Substitutions in a nanobody designed against an LprI-like protein

The target was a lysozyme inhibitor LprI-like N-terminal domain-containing protein from Pseudomonadota.

Target sequence: MTKLFALVPPLVLLTLSAADPARAASFACDKAGTPDETAICAHLPLNDMDVEMATRFAILKDVLPMGGQTKLRDDQETWLKERHACGADLACLRGLYETRLKVLRGVLAEFAKQGPQ

Starting nanobody, numbered sequentially along the chain: QVQLQESGGGLVQAGGSLRLSCAASERTFDIYDMGWFRQAPGREREFLAQINYNGRKTYYAESVKDRTTISRDNAKNTVYLEMNNLNADDTGIYFCAALLAFQPNNEEDYDYWGQGTQVTVSS

Structure prediction before any mutation:
């Protein structure tokens, strides 16, 4: 008296979630539709600067007072028009990102120093 | 720690022009919006003009906008105020001030102030 049923355990299907393609933080590279966006996606140094720019913009938007958030957003919209005007000119795009990052880095660093005492 | 120093004050003839400079001590001058203010004797300090950190936007008090220009040179860490057609009501102490970019505008919230320069308009 003893029936040994060898139960084969069910195969655990590990569903590998395909990671979404990497995106530039300000726009999706698979949806790049303008010469400046195409150039940014094609050139890793520009893509890296766009990711940092978008990250610092997001941090500032979260920590600034409401009136400051409005100024930051309006200033960013103007900057994006300037980026669009560069077209695919790599020197224009690089200079624009370098200047933008200097400002965003500097403002965030100084804002952190001026917190409540 | 931005230190600000005004220059170009003094005695000016009525109908003449005022040309002030404000030098900043800090290499990060280009992250500050810059403003000019004045204080007449017995009056509260009043806003005159502001220029944003990159020089692309300017704002003027209505009472002076038709005869006033603010400008900046970030390579020289300097902001300028030019005012034309002066009269006795323009007599006072003129201050430059710095506000970190992307802050709400409030004259009490400017982070750094110069010591001021006296302007006296004579007839």
């Amino acid at each position: 008296m003893t029936k040994l049923f060898a139960l084969v355990p069910p195969l655990v299907l590990l569903t590998l979630s395909a990671a979404d393609p990497a995106r530039a933080a300000s726009f999706a590279c698979d949806k790049a539709g303008t010469p400046d966006e195409t150039a940014i996606c094609a050139h890793l140094p520009l893509n890296d600067m766009d990711v940092e720019m978008a990250t610092r913009f997001a941090i500032l938007k979260d920590v600034l007072p409401m009136g400051g958030q409005t100024k930051l957003r309006d200033d960013q919209e103007t900057w994006l028009k300037e980026r669009h005007a560069c077209g695919a000119d790599l020197a224009c795009l690089r200079g624009l990102y370098e200047t933008r990052l200097k400002v965003l880095r500097g403002v965030l660093a100084e804002f952190a120093k001026q917190g409540p005492q | 720690q931005v230190q600000l120093q005004e220059s170009g004050g003094g005695l000016v003839q009525a109908g003449g022009s005022l040309r002030l400079s404000c030098a900043a001590s800090e290499r990060t001058f280009d992250i500050y919006d810059m403003g000019w203010f004045r204080q007449a004797p017995g009056r509260e300090r009043e806003f005159l003009a502001q220029i944003n950190y990159n020089g692309r936007k300017t704002y003027y008090a209505e009472s002076v906008k038709d005869r006033t220009t603010i400008s900046r040179d970030n390579a020289k860490n300097t902001v300028y105020l030019e005012m034309n057609n002066l009269n006795a009501d323009d007599t006072g102490i003129y201050f430059c001030a710095a506000l970190l970019a992307f802050q709400p505008n409030n004259e009490e919230d400017y982070d750094y102030w110069g010591q001021g320069t006296q302007v006296t308009v004579s007839s």

All structures and binding outcomes described here were predicted computationally rather than measured.

The first mutant carried F102I in the nanobody's CDR3. In the starting design, which served as the parent sequence, F102 lay against L72, D75, V103 and V107 on the target's helices. The substitution was predicted to impair binding severely, and no reliable complex could be modelled. Isoleucine is hydrophobic too, but it is shorter and branches close to the backbone, so it probably could not fill the space occupied by the flat ring.

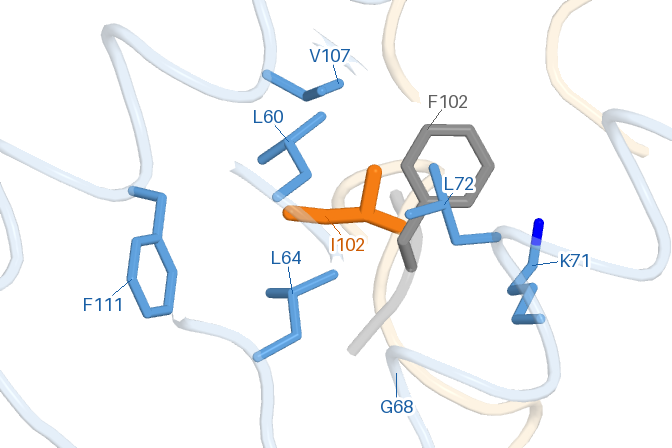
F102I is shown near target L72, V107 and F111, with the old side chain in gray, the new one in orange and target residues in blue. Only one of the repeated predictions is pictured each time, with dashes for its possible hydrogen bonds; only those that persist from model to model count as bonds in the text.

Y53A, in CDR2, removed a tyrosine that hydrogen-bonded to target D75 and R100 and rested against D75 and V103. This mutant scored far below the parent sequence, and its placement on the target was uncertain. Tyrosine offers a ring for packing and a hydroxyl for polar partners, and the methyl group of alanine presumably replaced neither.

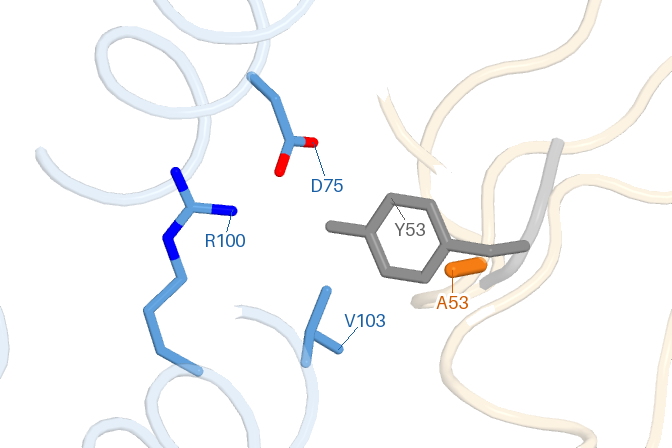
Y53A is shown with target D75, R100 and V103.

I31K in CDR1 was then paired with F102S. The nanobody's I31 had contacted target G106, V107 and E110, while its F102 occupied the patch around L72 and V107. The pair was expected to give a much weaker binder and yielded no dependable structure. Both substitutions put polar groups where hydrophobic ones had packed, a plausible cost that could not be divided between them.

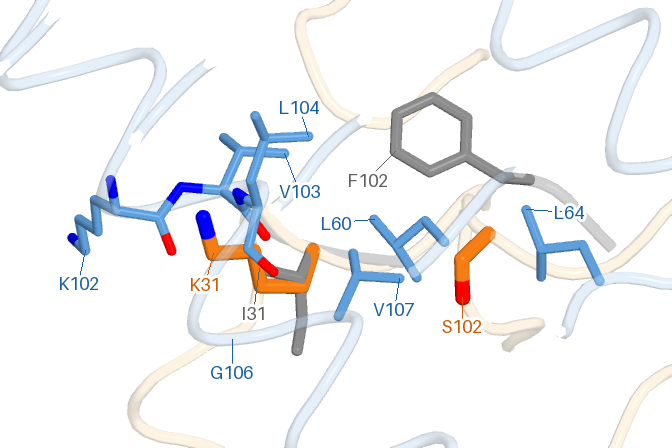
F102S and I31K are overlaid on the parent's pose near target L60, L64, V103, G106 and V107.

Another mutant combined N105D and Y112Q in CDR3. The nanobody's N105 had formed a hydrogen bond with target K71, whereas Y112 had no lasting contact. This mutant scored above the parent sequence and replaced it. D105 only grazed K71, and Q112 made no stable contact either. A negative charge near the lysine may have helped, but the contacts did not explain the gain or show which substitution produced it.

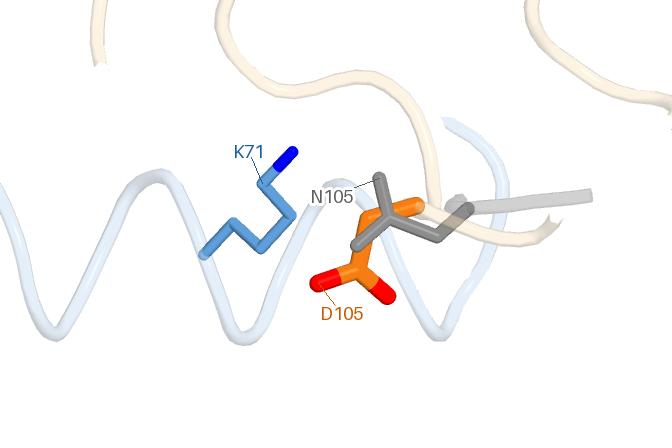
N105D is shown beside target K71.

I31T, K57E and F102W were introduced together. In the parent sequence, I31 lay against target G106 and V107, K57 in CDR2 brushed T78, and F102 held its place among L72, D75, V103 and V107. Binding was predicted to be greatly impaired, with no trustworthy complex. Tryptophan may have been too bulky for the phenylalanine site, although the smaller side chain at nanobody position 31 and the reversed charge at 57 could also have contributed.

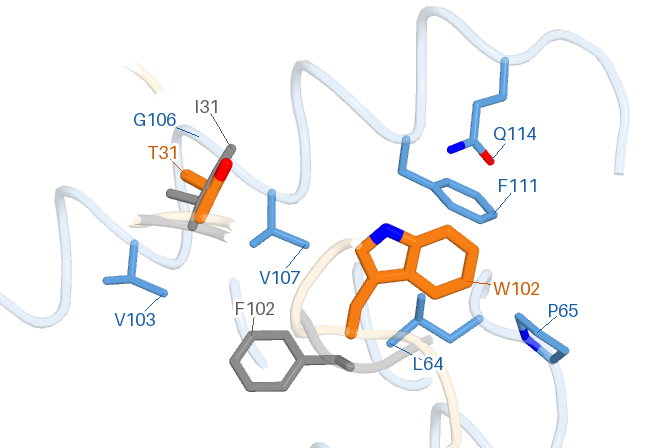
F102W and I31T are superimposed on the parent's pose near target L64, V103, G106, V107 and F111.

Q103M changed a CDR3 glutamine that hydrogen-bonded to target Q114 and, through a backbone bond, to K71. The mutant was expected to be a stronger binder and became the parent sequence. M103 kept the backbone bond and gave up the one to Q114, settling instead against target P65 and F111. A flexible, nonpolar side chain probably suited those two rings better than an amide did. In this new parent, the nanobody's D105 also packed against K71 and formed a salt bridge with it.

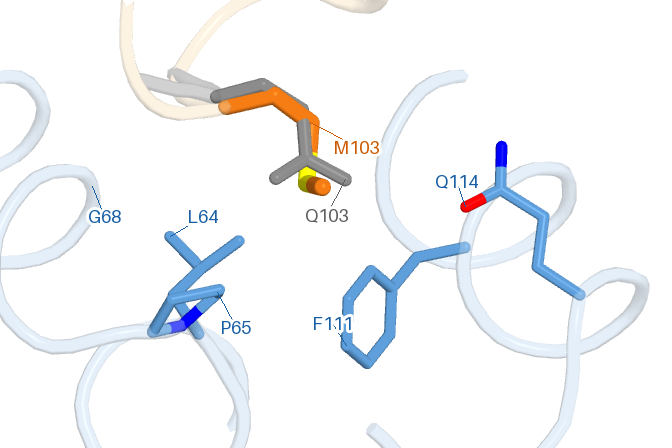
Q103M is shown among target L64, P65, G68, F111 and Q114.

The CDR3 substitutions A101I, F102A and D105T came next. A101 had made only glancing contact with target V107, F102 had covered the neighboring hydrophobic patch, and D105 had paired with K71. The mutant scored far below the parent sequence and could not be placed with confidence. Losing both the ring and the salt bridge was a likely cause, and the added bulk at nanobody position 101 evidently did not compensate.

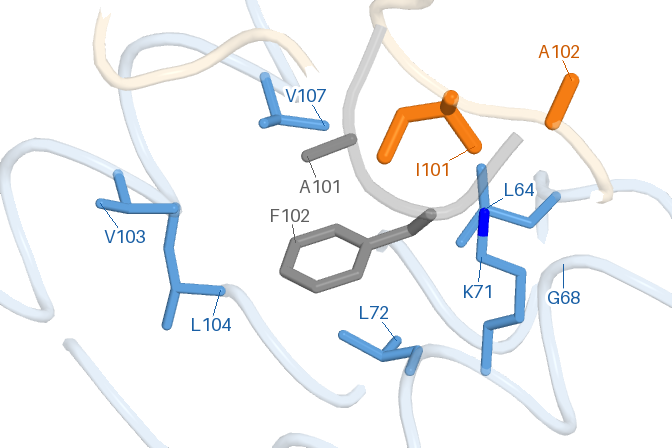
F102A and A101I are laid onto the parent's pose beside target K71, L72, V103 and V107.

I31Y replaced the CDR1 isoleucine that sat against target G106 and V107. It was predicted to impair binding, and the parent sequence was kept. Y31 contacted K102, G106 and E110 of the target but no longer V107, and the nanobody's D105 lost its packing against K71. In this background, accommodating the larger ring may have disturbed the fit elsewhere.

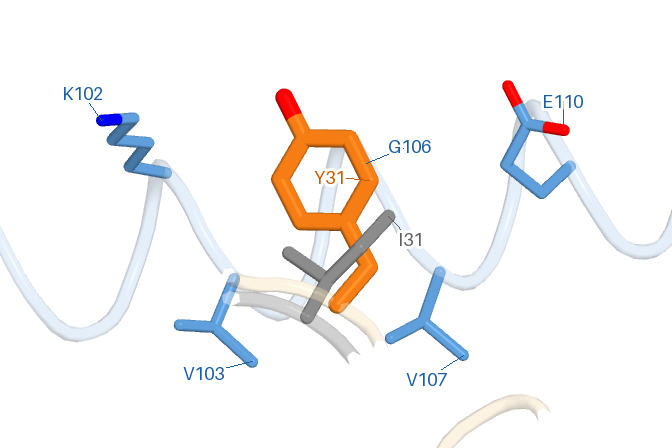
I31Y is shown with target K102, V103, G106, V107 and E110.

Y32V in CDR1 was combined with L99F and A101V in CDR3. The original residues only skimmed the target, at E110, K71 and V107 respectively. The result was expected to be a far weaker binder, and no convincing complex emerged. Such light contacts did not account for so large a loss. One possibility was that these residues supported the shape of the nanobody's own loops.

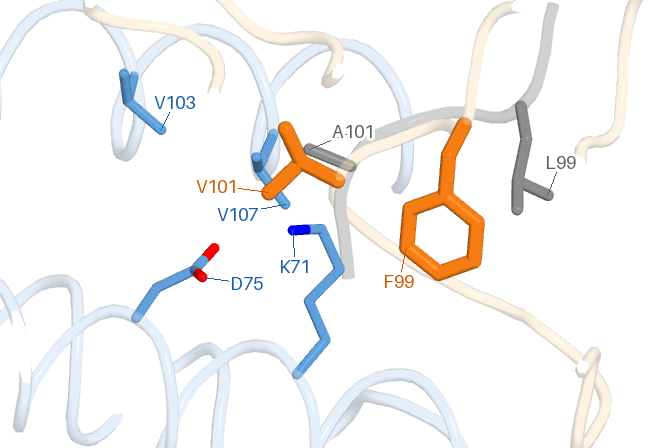
A101V and L99F are shown with target K71, D75, V103 and V107.

A further mutant carried D30L, Y53A and E108T, one in each CDR. D30 had formed a salt bridge with target K102, Y53 had engaged D75, R100 and V103, and E108 had no regular partner. It scored far below the parent sequence. L30 lay against K102 without a charge to pair with it, neither A53 nor T108 held a contact, and the nanobody's F102 lost its packing on target V103. Since Y53A had been very damaging alone, it was probably enough to explain this result.

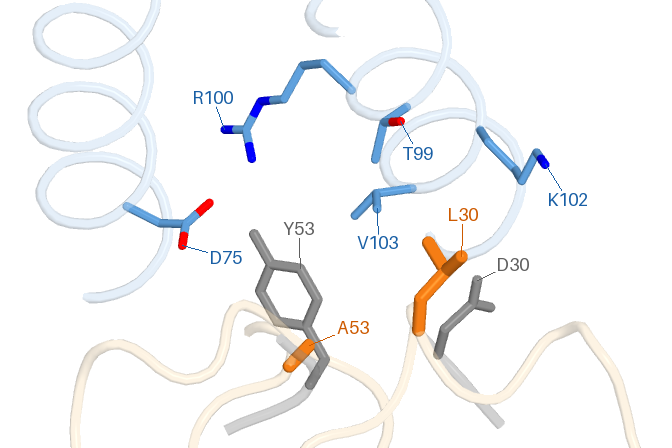
Y53A and D30L are shown near target D75, R100, K102 and V103.

R56Y in CDR2 was tested with F102H and D105V. R56 and D105 had formed salt bridges with target E82 and K71 respectively, and F102 had nestled against L72, D75, V103 and V107. The combination was predicted to impair binding heavily and left the binding mode unresolved. It removed both charge pairs and offered a smaller, more polar ring to a largely hydrophobic site, any of which could have mattered.

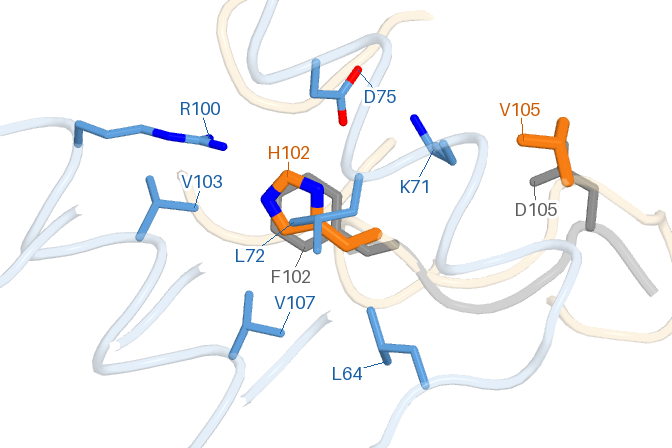
F102H and D105V are shown with target K71, L72, D75, V103 and V107.

R56N and F102V again altered the nanobody's partner for target E82 and its ring beside L72 and V107. This mutant was expected to be a much weaker binder, and its position on the target remained in doubt. Valine is branched like isoleucine and smaller still, so it probably shared the shortcoming of F102I. The cost of losing the arginine could not be judged separately.

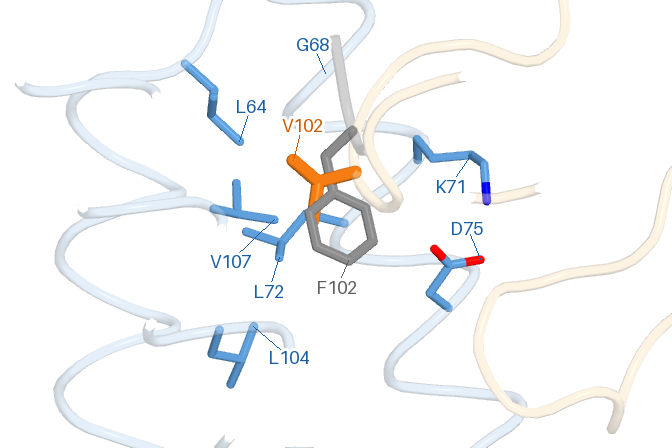
F102V is shown among target L64, K71, L72, D75 and V107.

I31Y was tried again, now with D109Y and D111I in CDR3. In the parent sequence, I31 touched target G106 and V107, D109 had no persistent contact, and D111 hydrogen-bonded to Q114. The three together were predicted to improve binding, and the mutant became the parent sequence. Y31 lay against target V103 and G106, Y109 reached P65, and I111 packed against Q114. In CDR1, T28 and Y32 gained packing on target E110, Y32 also hydrogen-bonded to it, and D30 lost its salt bridge with K102.

Because I31Y alone had scored below the same parent, the gain appeared to depend on one or both CDR3 substitutions. Exchanging aspartates for larger, less polar residues may have extended the interface and let CDR1 sit differently.

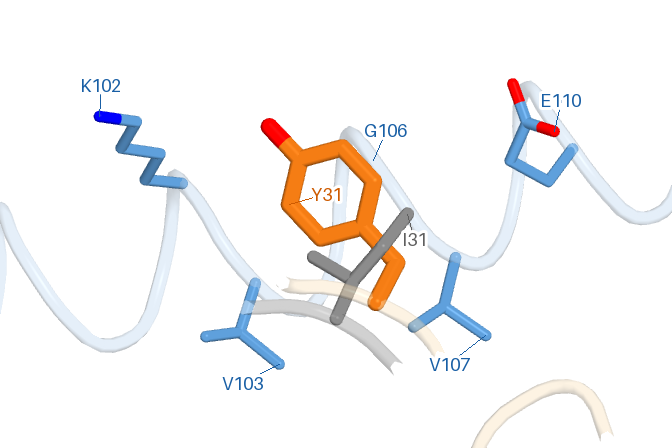
I31Y is shown beside target K102, V103, G106, V107 and E110.

Y32L, F102L and I111V were then made together. The nanobody's Y32 had bonded to and rested on target E110, its F102 now reached L60 and L64 as well as L72, D75, V103 and V107, and its I111 lay against Q114. The mutant scored far below the parent sequence. L102 retained target L72, D75 and V107 but lost L60, L64 and V103, suggesting that leucine filled only part of the site. L32 had no stable partner, and V111 scarcely reached Q114. The nanobody's T28 and D105 also lost their packing on E110 and K71, and the return of its D30 salt bridge to K102 did not offset these combined losses.

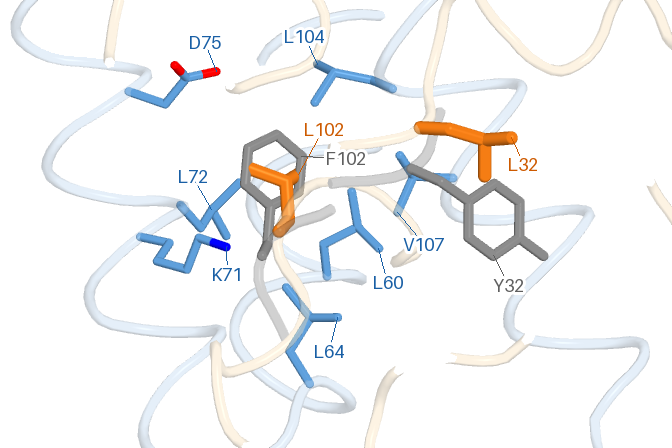
F102L and Y32L are shown with target L60, L64, L72, D75 and V107.

N106G removed a CDR3 side chain that had no consistent contact with the target. The mutant scored about level with the parent sequence, which was retained. G106 likewise made no lasting contact, and the nanobody's Y109 no longer packed on target P65. This suggested that neither the asparagine nor that tyrosine contact contributed much.

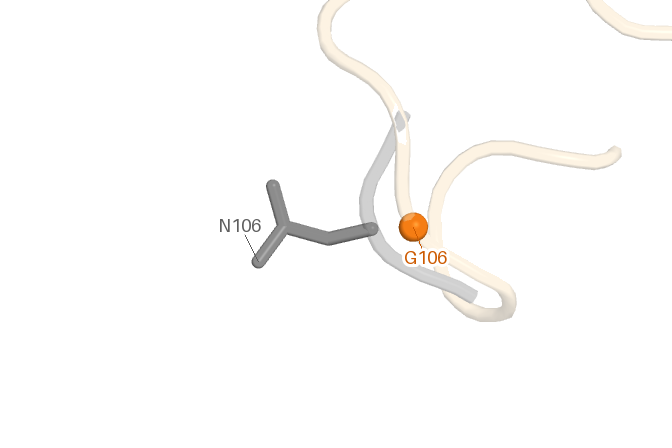
N106G is shown, with no target residue near enough to be drawn.

Y31K, Y32T and Y53M replaced tyrosines in CDR1 and CDR2. Y31 had lain against target V103 and G106, Y32 had engaged E110, and Y53 had joined D75, R100 and V103. A far weaker binder was expected, and modelling gave no credible complex. The simultaneous loss of aromatic packing and hydrogen bonds was the likely reason, though no single substitution could be blamed.

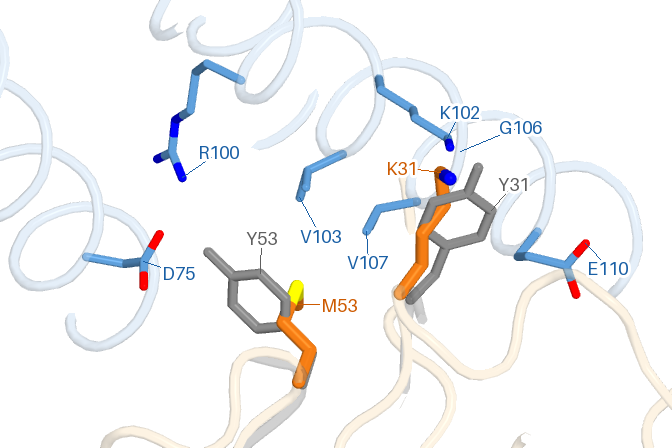
Y31K and Y53M are overlaid on the parent's pose near target D75, R100, V103, G106 and E110.

L100E changed a CDR3 leucine that packed against target V107, E110 and F111. It was predicted to impair binding severely, and no reliable arrangement of the two proteins was found. Glutamate would have put a charge against the nonpolar V107 and F111, close to the like charge of E110, so both burial and repulsion probably worked against it.

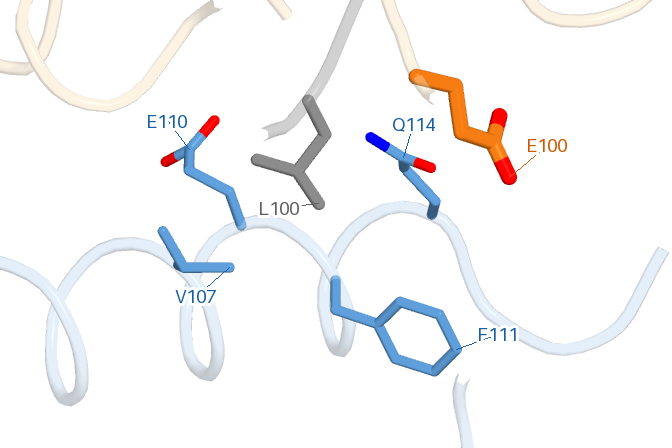
L100E is laid onto the parent's pose among target V107, E110, F111 and Q114.

Y53L altered the CDR2 tyrosine that bonded to target D75 and R100 and leaned on D75 and V103. The mutant scored below the parent sequence and was set aside. L53 kept only the packing on V103. The nanobody's Y31, Y32 and F102 also lost packing on target V103, E110 and L64 respectively. The predicted loss was milder than that of Y53A in the starting design, suggesting that hydrophobic bulk did part of the tyrosine's work while its ring and hydrogen bonds helped seat the nanobody.

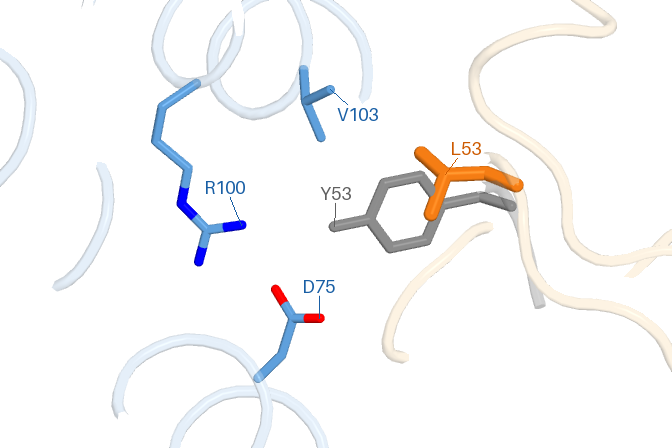
Y53L is shown with target D75, R100 and V103.

R27S and D33A in CDR1 were combined with F102R. The nanobody's R27 had sat near the like charge of target K102, its D33 had formed a salt bridge with K71, and its F102 had filled the site lined by L60, L64, L72, V103 and V107. This mutant was expected to be a much weaker binder, and it was modelled in a different pose. R102 lay against target F27 and K31, with hydrogen bonds involving the backbone to K31 and E37, while A33 touched target G33 and S27 had no steady partner. A charged arginine in place of the ring, together with the lost salt bridge, probably made the original site unfavorable and outweighed any relief of repulsion.

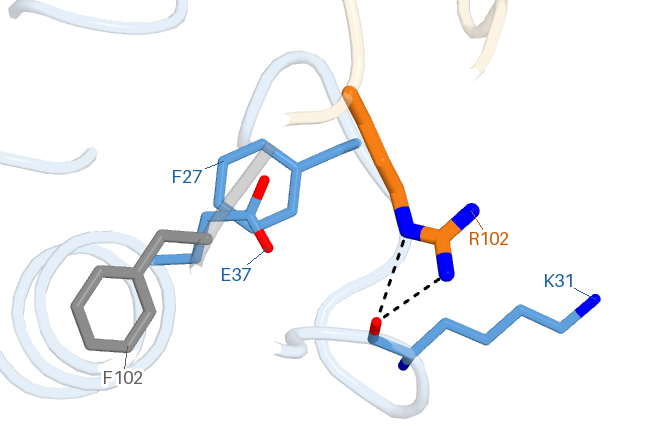
F102R is shown near target F27, K31 and E37, with the parent nanobody laid onto the mutant's pose.

The best design was therefore the parent sequence carrying I31Y, Q103M, N105D, D109Y, D111I and Y112Q. It scored far above the starting nanobody, and its interface was predicted with confidence.

Final sequence: QVQLQESGGGLVQAGGSLRLSCAASERTFDYYDMGWFRQAPGREREFLAQINYNGRKTYYAESVKDRTTISRDNAKNTVYLEMNNLNADDTGIYFCAALLAFMPDNEEYYIQWGQGTQVTVSS

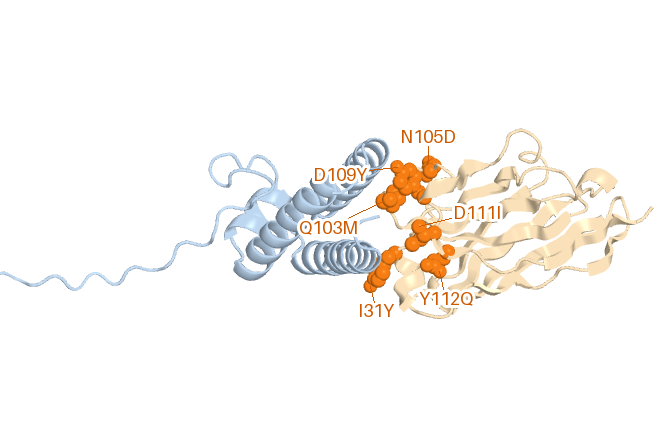
The whole final complex is shown with the target in pale blue, the nanobody in pale orange and the side chains that differ from the start as orange spheres.

The predictions favored a nanobody built around F102, Y53 and L100. Position 102 called for phenylalanine in the hydrophobic site formed by target L60, L64, L72, V103 and V107. Every mutant lacking it scored far lower, although only isoleucine was tested alone. Position 53 favored tyrosine, which could pack on target V103 while hydrogen-bonding to D75 and R100. Position 100 favored a nonpolar side chain against target V107 and F111, and methionine at 103 suited the adjoining surface of P65 and F111.

Around this core, the best design paired its D33 and D105 with target K71, its R56 with E82 and its Y32 with E110, though none of these contacts was tested in isolation. Tyrosine at nanobody position 31 was favored only in the company of Y109 and I111, while position 106 tolerated glycine. Above all, the predictions argued against replacing the rings of the nanobody's F102 and Y53, and against bringing charge onto the target's hydrophobic patch.